The target is the DNA/RNA-binding protein Alba-like domain-containing protein from Blepharisma stoltei.

Target sequence: MESEDNTIKVSAKSNPGSYIFEGKEKLKSKGSVAFHAIGGSIVNAVRASERLIDLGYATLTKFETSCIDEKDFNGQPRKVYKVVLQLARTPDFDSIYDEFEKKRATKN

Starting nanobody, numbered sequentially along the chain: QVKLEESGGGLVQAGGSLRLSCAASGSDVDDYIVGWFRQAPGKEREFVADIDLPEGFTYYADSVKGRFTIYRDNYKNTVYLQMNSLKPEDTAVYYCNAFDLDYLEDYWGQGTQVTVSS

Predicted starting complex, target first:
Amino acid sequence: MESEDNTIKVSAKSNPGSYIFEGKEKLKSKGSVAFHAIGGSIVNAVRASERLIDLGYATLTKFETSCIDEKDFNGQPRKVYKVVLQLARTPDFDSIYDEFEKKRATKN
Amino acid sequence: QVKLEESGGGLVQAGGSLRLSCAASGSDVDDYIVGWFRQAPGKEREFVADIDLPEGFTYYADSVKGRFTIYRDNYKNTVYLQMNSLKPEDTAVYYCNAFDLDYLEDYWGQGTQVTVSS
Repeated sequence: MESEDNTIKVSAKSNPGSYIFEGKEKLKSKGSVAFHAIGGSIVNAVRASERLIDLGYATLTKFETSCIDEKDFNGQPRKVYKVVLQLARTPDFDSIYDEFEKKRATKN
Repeated sequence: QVKLEESGGGLVQAGGSLRLSCAASGSDVDDYIVGWFRQAPGKEREFVADIDLPEGFTYYADSVKGRFTIYRDNYKNTVYLQMNSLKPEDTAVYYCNAFDLDYLEDYWGQGTQVTVSS
């Protein structure tokens, strides 16, 4: 699986649950997921990553930080801090995934 | 299916306090993230606060940190948002959101209006 094809860009405006689901599906289809987050969205990326790990889907394989030069709304320069959290499937991924899908199939 | 009923909204003077309630029925929310979003007219919905009920951790938007407190009632299927030192910019419809950590789906309440007059 290509790591660059496994990217999810995280927003601070959504609850972390949406990224948990998207991350689980990326892990299924690509074998790994990389959450990219800047500034205020970093907390959501960490929360989604930790939940996927706690649920048994994944382990953290990469944690990178960087500082990016960007422009604000008015075109003024500013520094923005970015993280990339990459996760990979656990050995138990398929069994946990299959149990999740069974639960979804029986839900009213 | 979880159903959410918000209450506690209303009109309050700047500097005042309100407590919002999100009462859940239909299912226990012990394995949910429950929280609040708000939307002012003409603006995008924004995160306010939530509580990760399995872990007990709370999270706040920077704009409300130190003024708002989210907590659960240990005896009820209810999450509260205590809002202190209210400002006119806090005026919005406040929506409860409950995210089911087992099914990875969420549920929204109907919203409750909070209006802070200067």

All structures and binding effects here are predictions drawn from modelled interfaces, not measurements.

With the starting nanobody as the reference, what does Phe99Trp in CDR3 do? Predicted affinity decreases. Phe99 rests against target Gly17, whereas the tryptophan variant cannot be placed reliably on the target. The larger ring may not fit against the helix there, but that is uncertain. The reference is unchanged.

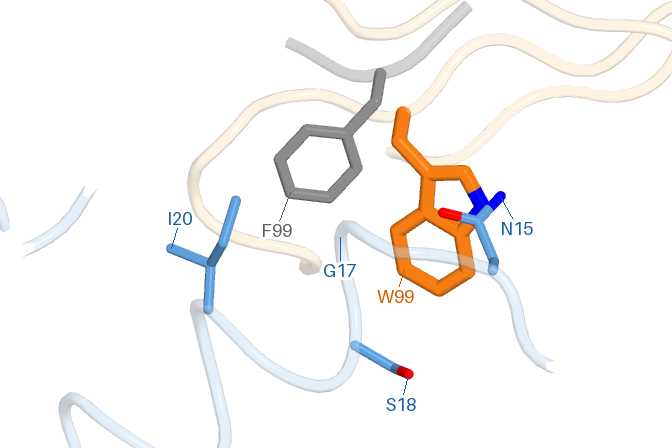
Phe99Trp near target Asn15, Gly17, Ser18 and Ile20, with the old side chain gray, the new one orange and target residues blue. Dashes in these pictures mark polar contacts in a single prediction; the description keeps to bonds found in a majority of the models.

How does Leu104Glu, also in CDR3, compare? It is predicted to bind more tightly and becomes the reference. Leucine lies against target Ile20, Phe21, Lys24 and Phe100. Glutamate keeps the Phe100 contact and forms a salt bridge with Lys24, probably suiting a site where a positive charge borders hydrophobic residues. Elsewhere, binder Ile33, Phe37 and Phe47 gain contacts while Asp52 and Glu105 each lose a salt bridge, so the effect may not be purely local.

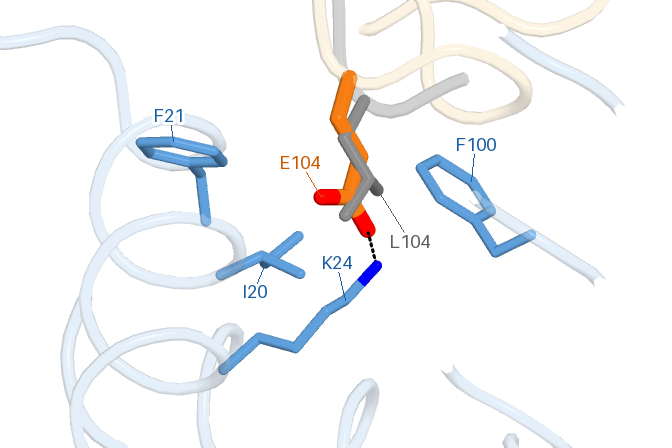
Leu104Glu with target Ile20, Phe21, Lys24 and Phe100.

What follows from adding a hydroxyl with Phe99Tyr? The variant is predicted to bind more weakly and is set aside. Phenylalanine touches target Asn15 and Gly17, but tyrosine yields no dependable binding arrangement. As with tryptophan, an enlarged or more polar ring may be hard to accommodate.

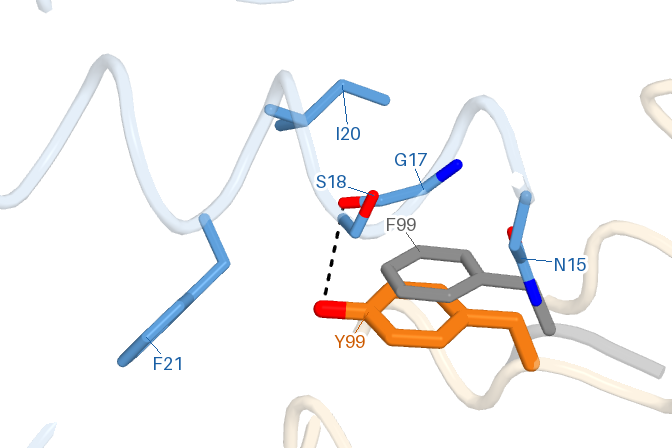
Phe99Tyr beside target Asn15, Gly17, Ser18, Ile20 and Phe21.

What is the effect of Tyr107Ser at the end of CDR3? Predicted affinity is essentially unchanged. The binder's tyrosine only grazes target Lys107, and serine makes no consistent contact, suggesting that the ring contributes little. The reference keeps Tyr107.

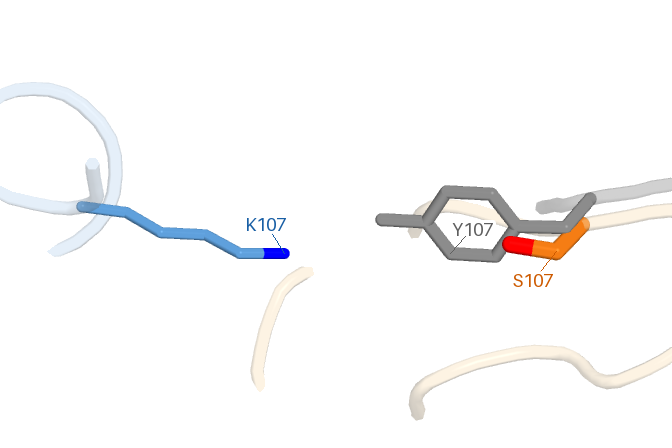
Tyr107Ser near target Lys107.

How does the nanobody respond to Asn97Glu in CDR3? It is predicted to bind about as well as the reference, which stays. Both side chains lie against target Asn15, and the new charge finds no salt-bridge partner. Contacts from binder Phe37, Phe47 and Phe99 to the target's Ala12–Asn15 loop drop away at no evident cost.

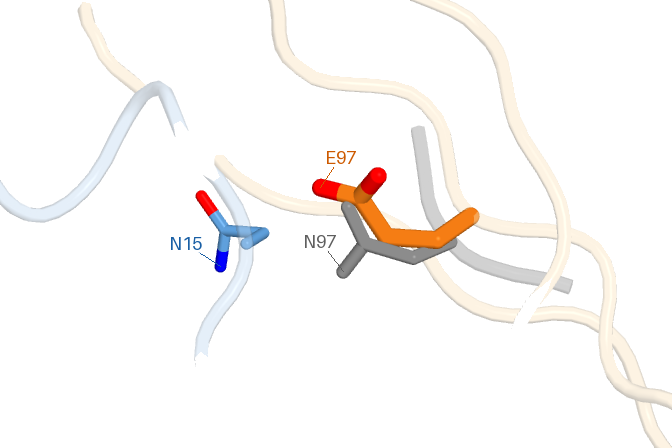
Asn97Glu next to target Asn15.

What happens when Asp106Glu lengthens an acidic CDR3 side chain? Predicted affinity increases, and the substitution is carried forward. Aspartate hydrogen-bonds to target Asn15, while glutamate only brushes it. Binder Phe37 and Asn97 also lose contact with Asn15, and Phe47 with Ala12. These contacts do not explain the gain.

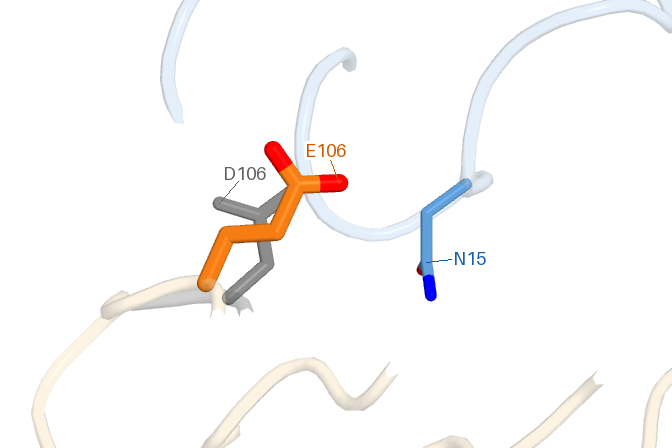
Asp106Glu next to target Asn15.

Where does Tyr103Trp in CDR3 leave the design? It is predicted to bind more weakly, so the reference stands. Tyrosine lies against target Lys103 and Lys107, and tryptophan adds Arg104. However, neighboring binder Asp102 loses its backbone hydrogen bond to Lys103. The bulkier ring may shift the loop unfavorably even as it touches more of the target.

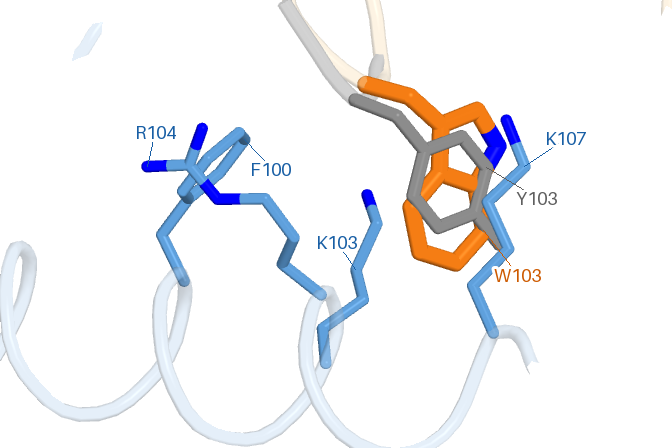
Tyr103Trp with target Phe100, Lys103, Arg104 and Lys107.

What comes of reversing a CDR2 charge with Glu55Arg? Predicted affinity increases, making this the new reference. Glutamate has no lasting contact, but arginine forms salt bridges with target Glu50 and Asp54 and lies alongside target Arg51. Pairing with the two acids apparently outweighs the nearby like charge. In CDR3, Asp102 also gains a salt bridge to target Lys103, and Glu104 a contact with target Phe21.

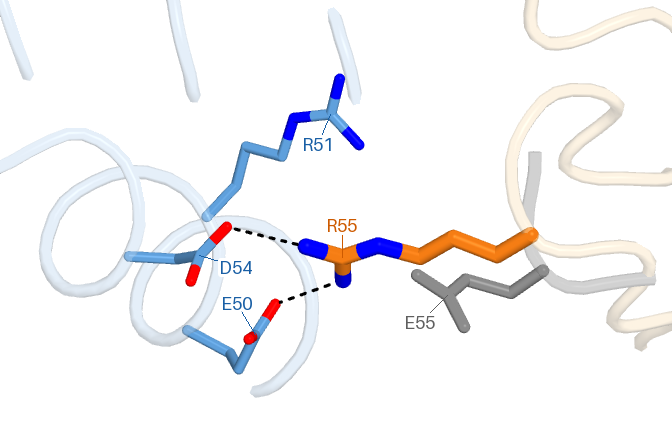
Glu55Arg with target Glu50, Arg51 and Asp54.

How does Glu104Asn fare? Predicted affinity decreases sharply, and Glu104 stays. The shorter, neutral asparagine still touches target Phe21 but gives up Phe100 and the Lys24 salt bridge. Binder Asp102 and Tyr103 also lose interactions with target Lys103, and Glu105 its salt bridge to Lys107. Glutamate's reach and charge may help anchor this whole stretch of CDR3.

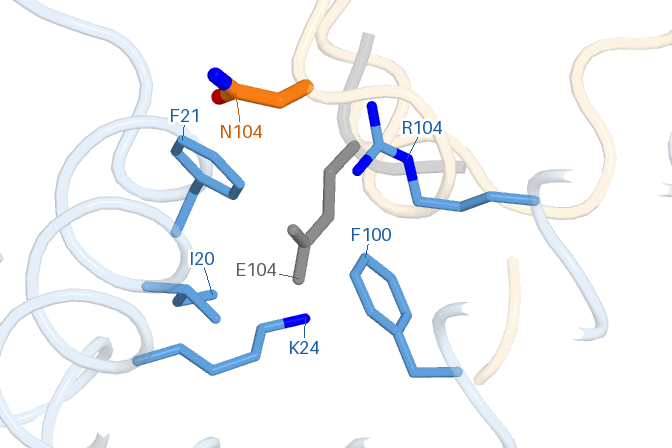
Glu104Asn among target Ile20, Phe21, Lys24, Phe100 and Arg104.

And what if Glu104Gly removes that side chain? This variant is predicted to bind more weakly and is not kept, though it suffers less than the asparagine version. Glycine hardly meets target Phe21, the Lys24 and Phe100 contacts vanish, and the same neighboring interactions are lost. Binder Phe99 now reaches Phe21, and Leu101 settles against target Gly17 and Ile20, which may partly compensate.

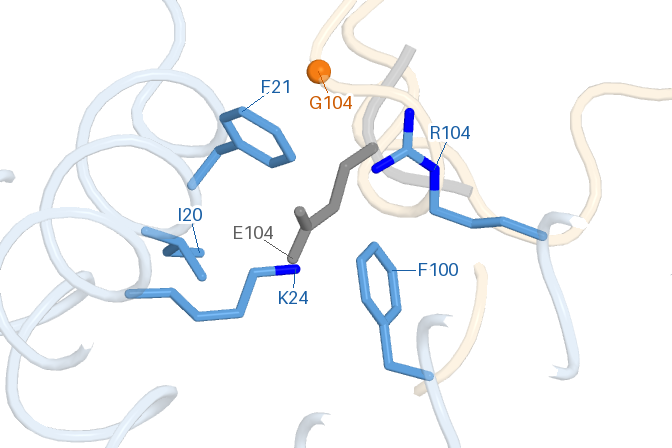
Glu104Gly among target Ile20, Phe21, Lys24, Phe100 and Arg104.

What does Tyr103Thr change? Predicted affinity stays about level, and the reference retains tyrosine. Threonine gives up target Lys103, keeps Arg104 and Lys107, and adds a backbone hydrogen bond with Arg104. Binder Asp102 trades its bonds to Lys103 for contact with Lys107, Glu105 loses its salt bridge, and Glu104 comes near the like-charged target Glu101. Gains and losses seem to cancel, so an aromatic ring appears dispensable here.

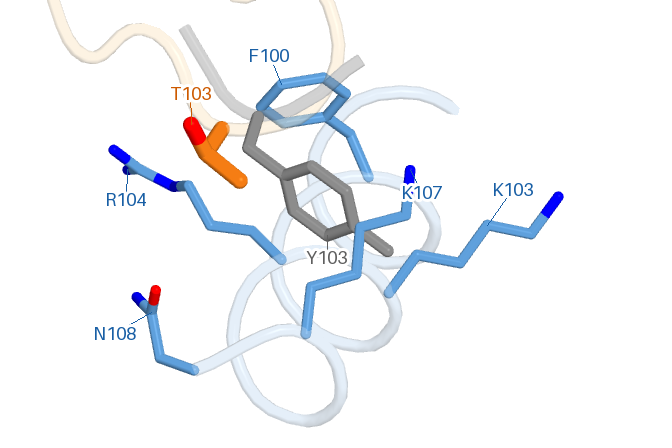
Tyr103Thr with target Phe100, Lys103, Arg104, Lys107 and Asn108.

What results from exchanging one positive residue for another in Arg55Lys? Predicted affinity decreases, so arginine remains. Lysine holds no stable contact, losing both salt bridges to target Glu50 and Asp54 and the contact with Arg51. Charge alone seems insufficient, and arginine's longer reach and broad guanidinium group probably let it span the two acids.

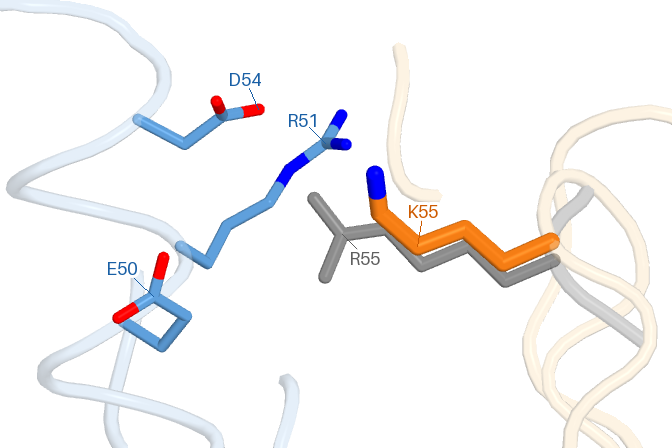
Arg55Lys with target Glu50, Arg51 and Asp54.

How does Asp102Leu in CDR3 affect binding? The variant is predicted to bind more tightly and takes over as the reference. Aspartate has a salt bridge and a backbone hydrogen bond with target Lys103. Leucine instead nestles among Phe100, Lys103, Arg104 and Lys107, with a backbone hydrogen bond to Arg104. The long carbon stems of these basic residues, together with Phe100, plausibly form a hydrophobic seat. Meanwhile, binder Asp31 replaces Glu105 as the partner of Lys107, Tyr103 leaves Lys103, and Glu106 hydrogen-bonds to the backbone of target Asn15.

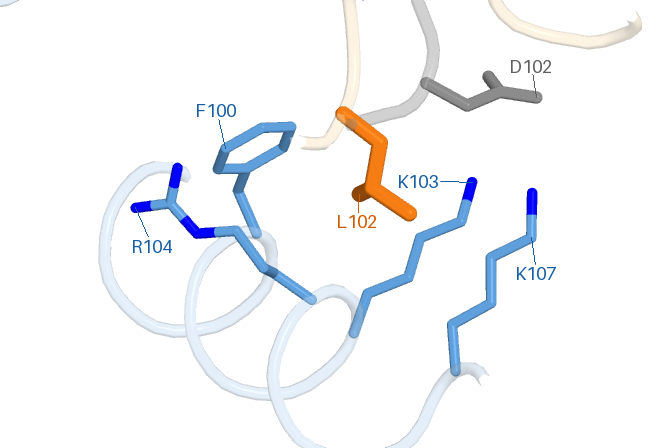
Asp102Leu with target Phe100, Lys103, Arg104 and Lys107.

What about the adjacent substitution Leu101Phe? Predicted affinity decreases steeply, and it is dropped. Leucine makes only light contact with target Gly17, Ile20, Arg51 and Phe100, while phenylalanine presses against Gly17 and Ile20. Binder Glu106 gains a hydrogen bond to target Ser18, but Asp31 loses its salt bridge to Lys107 and Tyr103 its contact with Arg104. The ring may alter how the loop sits between the target's helices.

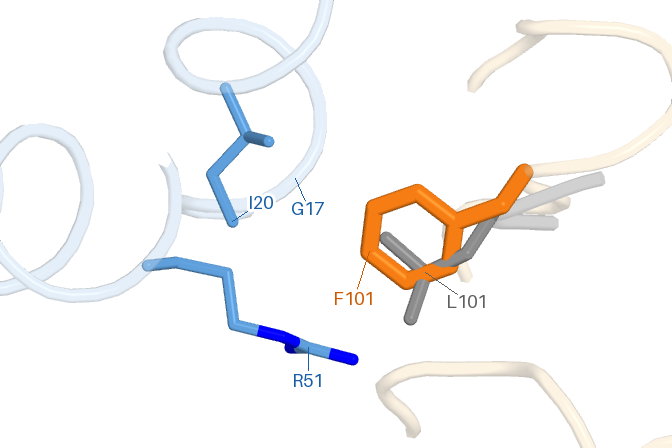
Leu101Phe near target Gly17, Ile20 and Arg51.

What does Ile33Asn do in CDR1? The design is predicted to bind much more weakly, leaving the reference in place. Isoleucine lies against target Asn15 and Pro16 and has a backbone hydrogen bond with Asn15. Asparagine offers a hydrogen bond to Asn15 but loses the packing, which suggests that nonpolar cover of this spot matters.

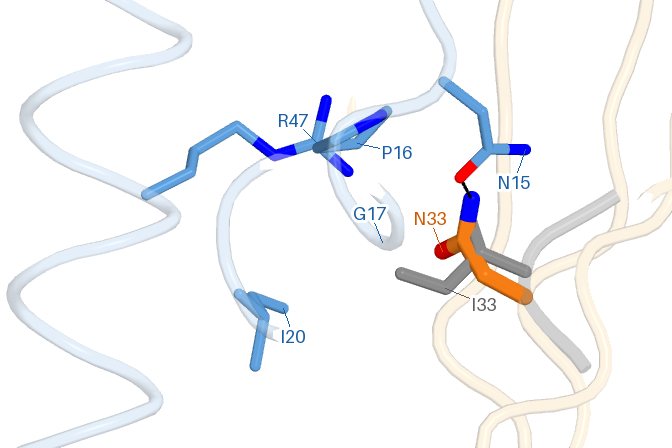
Ile33Asn with target Asn15, Pro16, Gly17, Ile20 and Arg47.

How does Phe99Leu compare with the reference? Predicted affinity decreases greatly, and phenylalanine is retained. Its ring now covers target Asn15, Gly17, Ser18 and Phe21, of which leucine keeps only Gly17 and Phe21. Binder Leu101 picks up Phe21, but Ile33 loses its hold on Asn15 and Pro16. Taken with the tryptophan and tyrosine rounds, this points to a site closely matched to phenylalanine's size and flat, nonpolar shape.

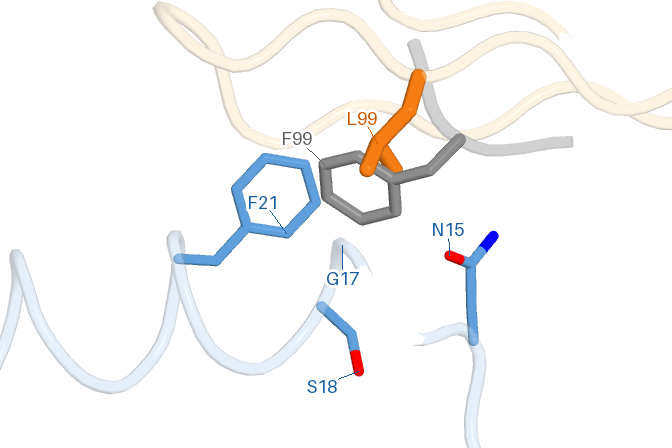
Phe99Leu with target Asn15, Gly17, Ser18 and Phe21.

What is the outcome of Leu101Ser? It is predicted to bind far more weakly and is not adopted. In place of leucine's light contacts with target Gly17, Ile20, Arg51 and Phe100, serine gives a complex too uncertain to interpret. Since phenylalanine also fares badly, a medium-sized aliphatic side chain may be needed to fill this space or shape CDR3.

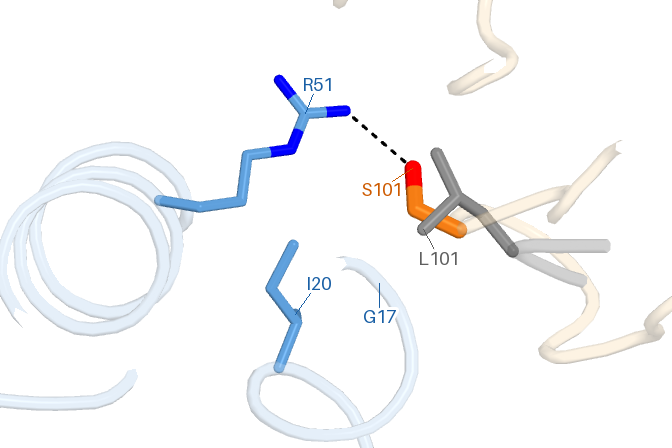
Leu101Ser near target Gly17, Ile20 and Arg51.

The best design overall carries Glu55Arg + Asp102Leu + Leu104Glu + Asp106Glu. It is predicted to bind far more tightly than the starting nanobody, and its interface is modelled with confidence.

Final sequence: QVKLEESGGGLVQAGGSLRLSCAASGSDVDDYIVGWFRQAPGKEREFVADIDLPRGFTYYADSVKGRFTIYRDNYKNTVYLQMNSLKPEDTAVYYCNAFDLLYEEEYWGQGTQVTVSS

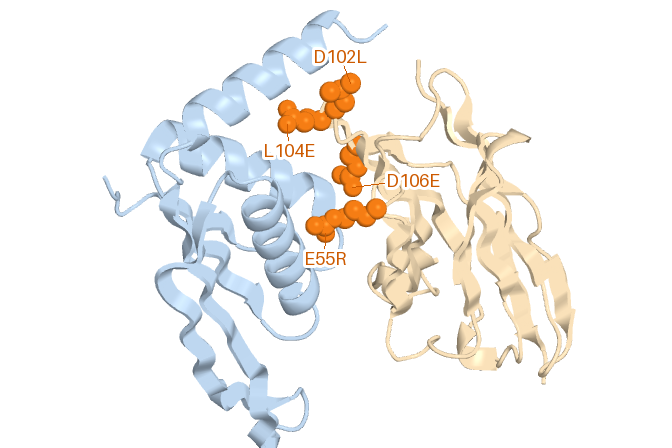
The whole final complex, with the target pale blue, the binder pale orange and the side chains that differ from the start as orange spheres.

For this target, the predictions favor nonpolar cover from Asn15 to Phe21, supplied by isoleucine at binder position 33 and phenylalanine at 99, with leucine alongside at 101. They favor leucine at 102 against target Phe100 and the stems of Lys103, Arg104 and Lys107. Glutamate is preferred at 104, where it touches target Phe21 and Phe100 and pairs with Lys24 and Arg104, and arginine at 55, where it spans target Glu50 and Asp54. Glutamate is also favored at 106, for unclear reasons. Binder Asp31, Glu44, Asp50 and Asp52 pair with target Lys107, Lys13, Arg47 and Arg51, respectively, although these binder positions are never varied.

The predictions tolerate glutamate at binder position 97, threonine at 103 and serine at 107, without benefit. They argue against asparagine at 33, lysine or glutamate at 55, tryptophan, tyrosine or leucine at 99, phenylalanine or serine at 101, tryptophan at 103, and asparagine or glycine at 104.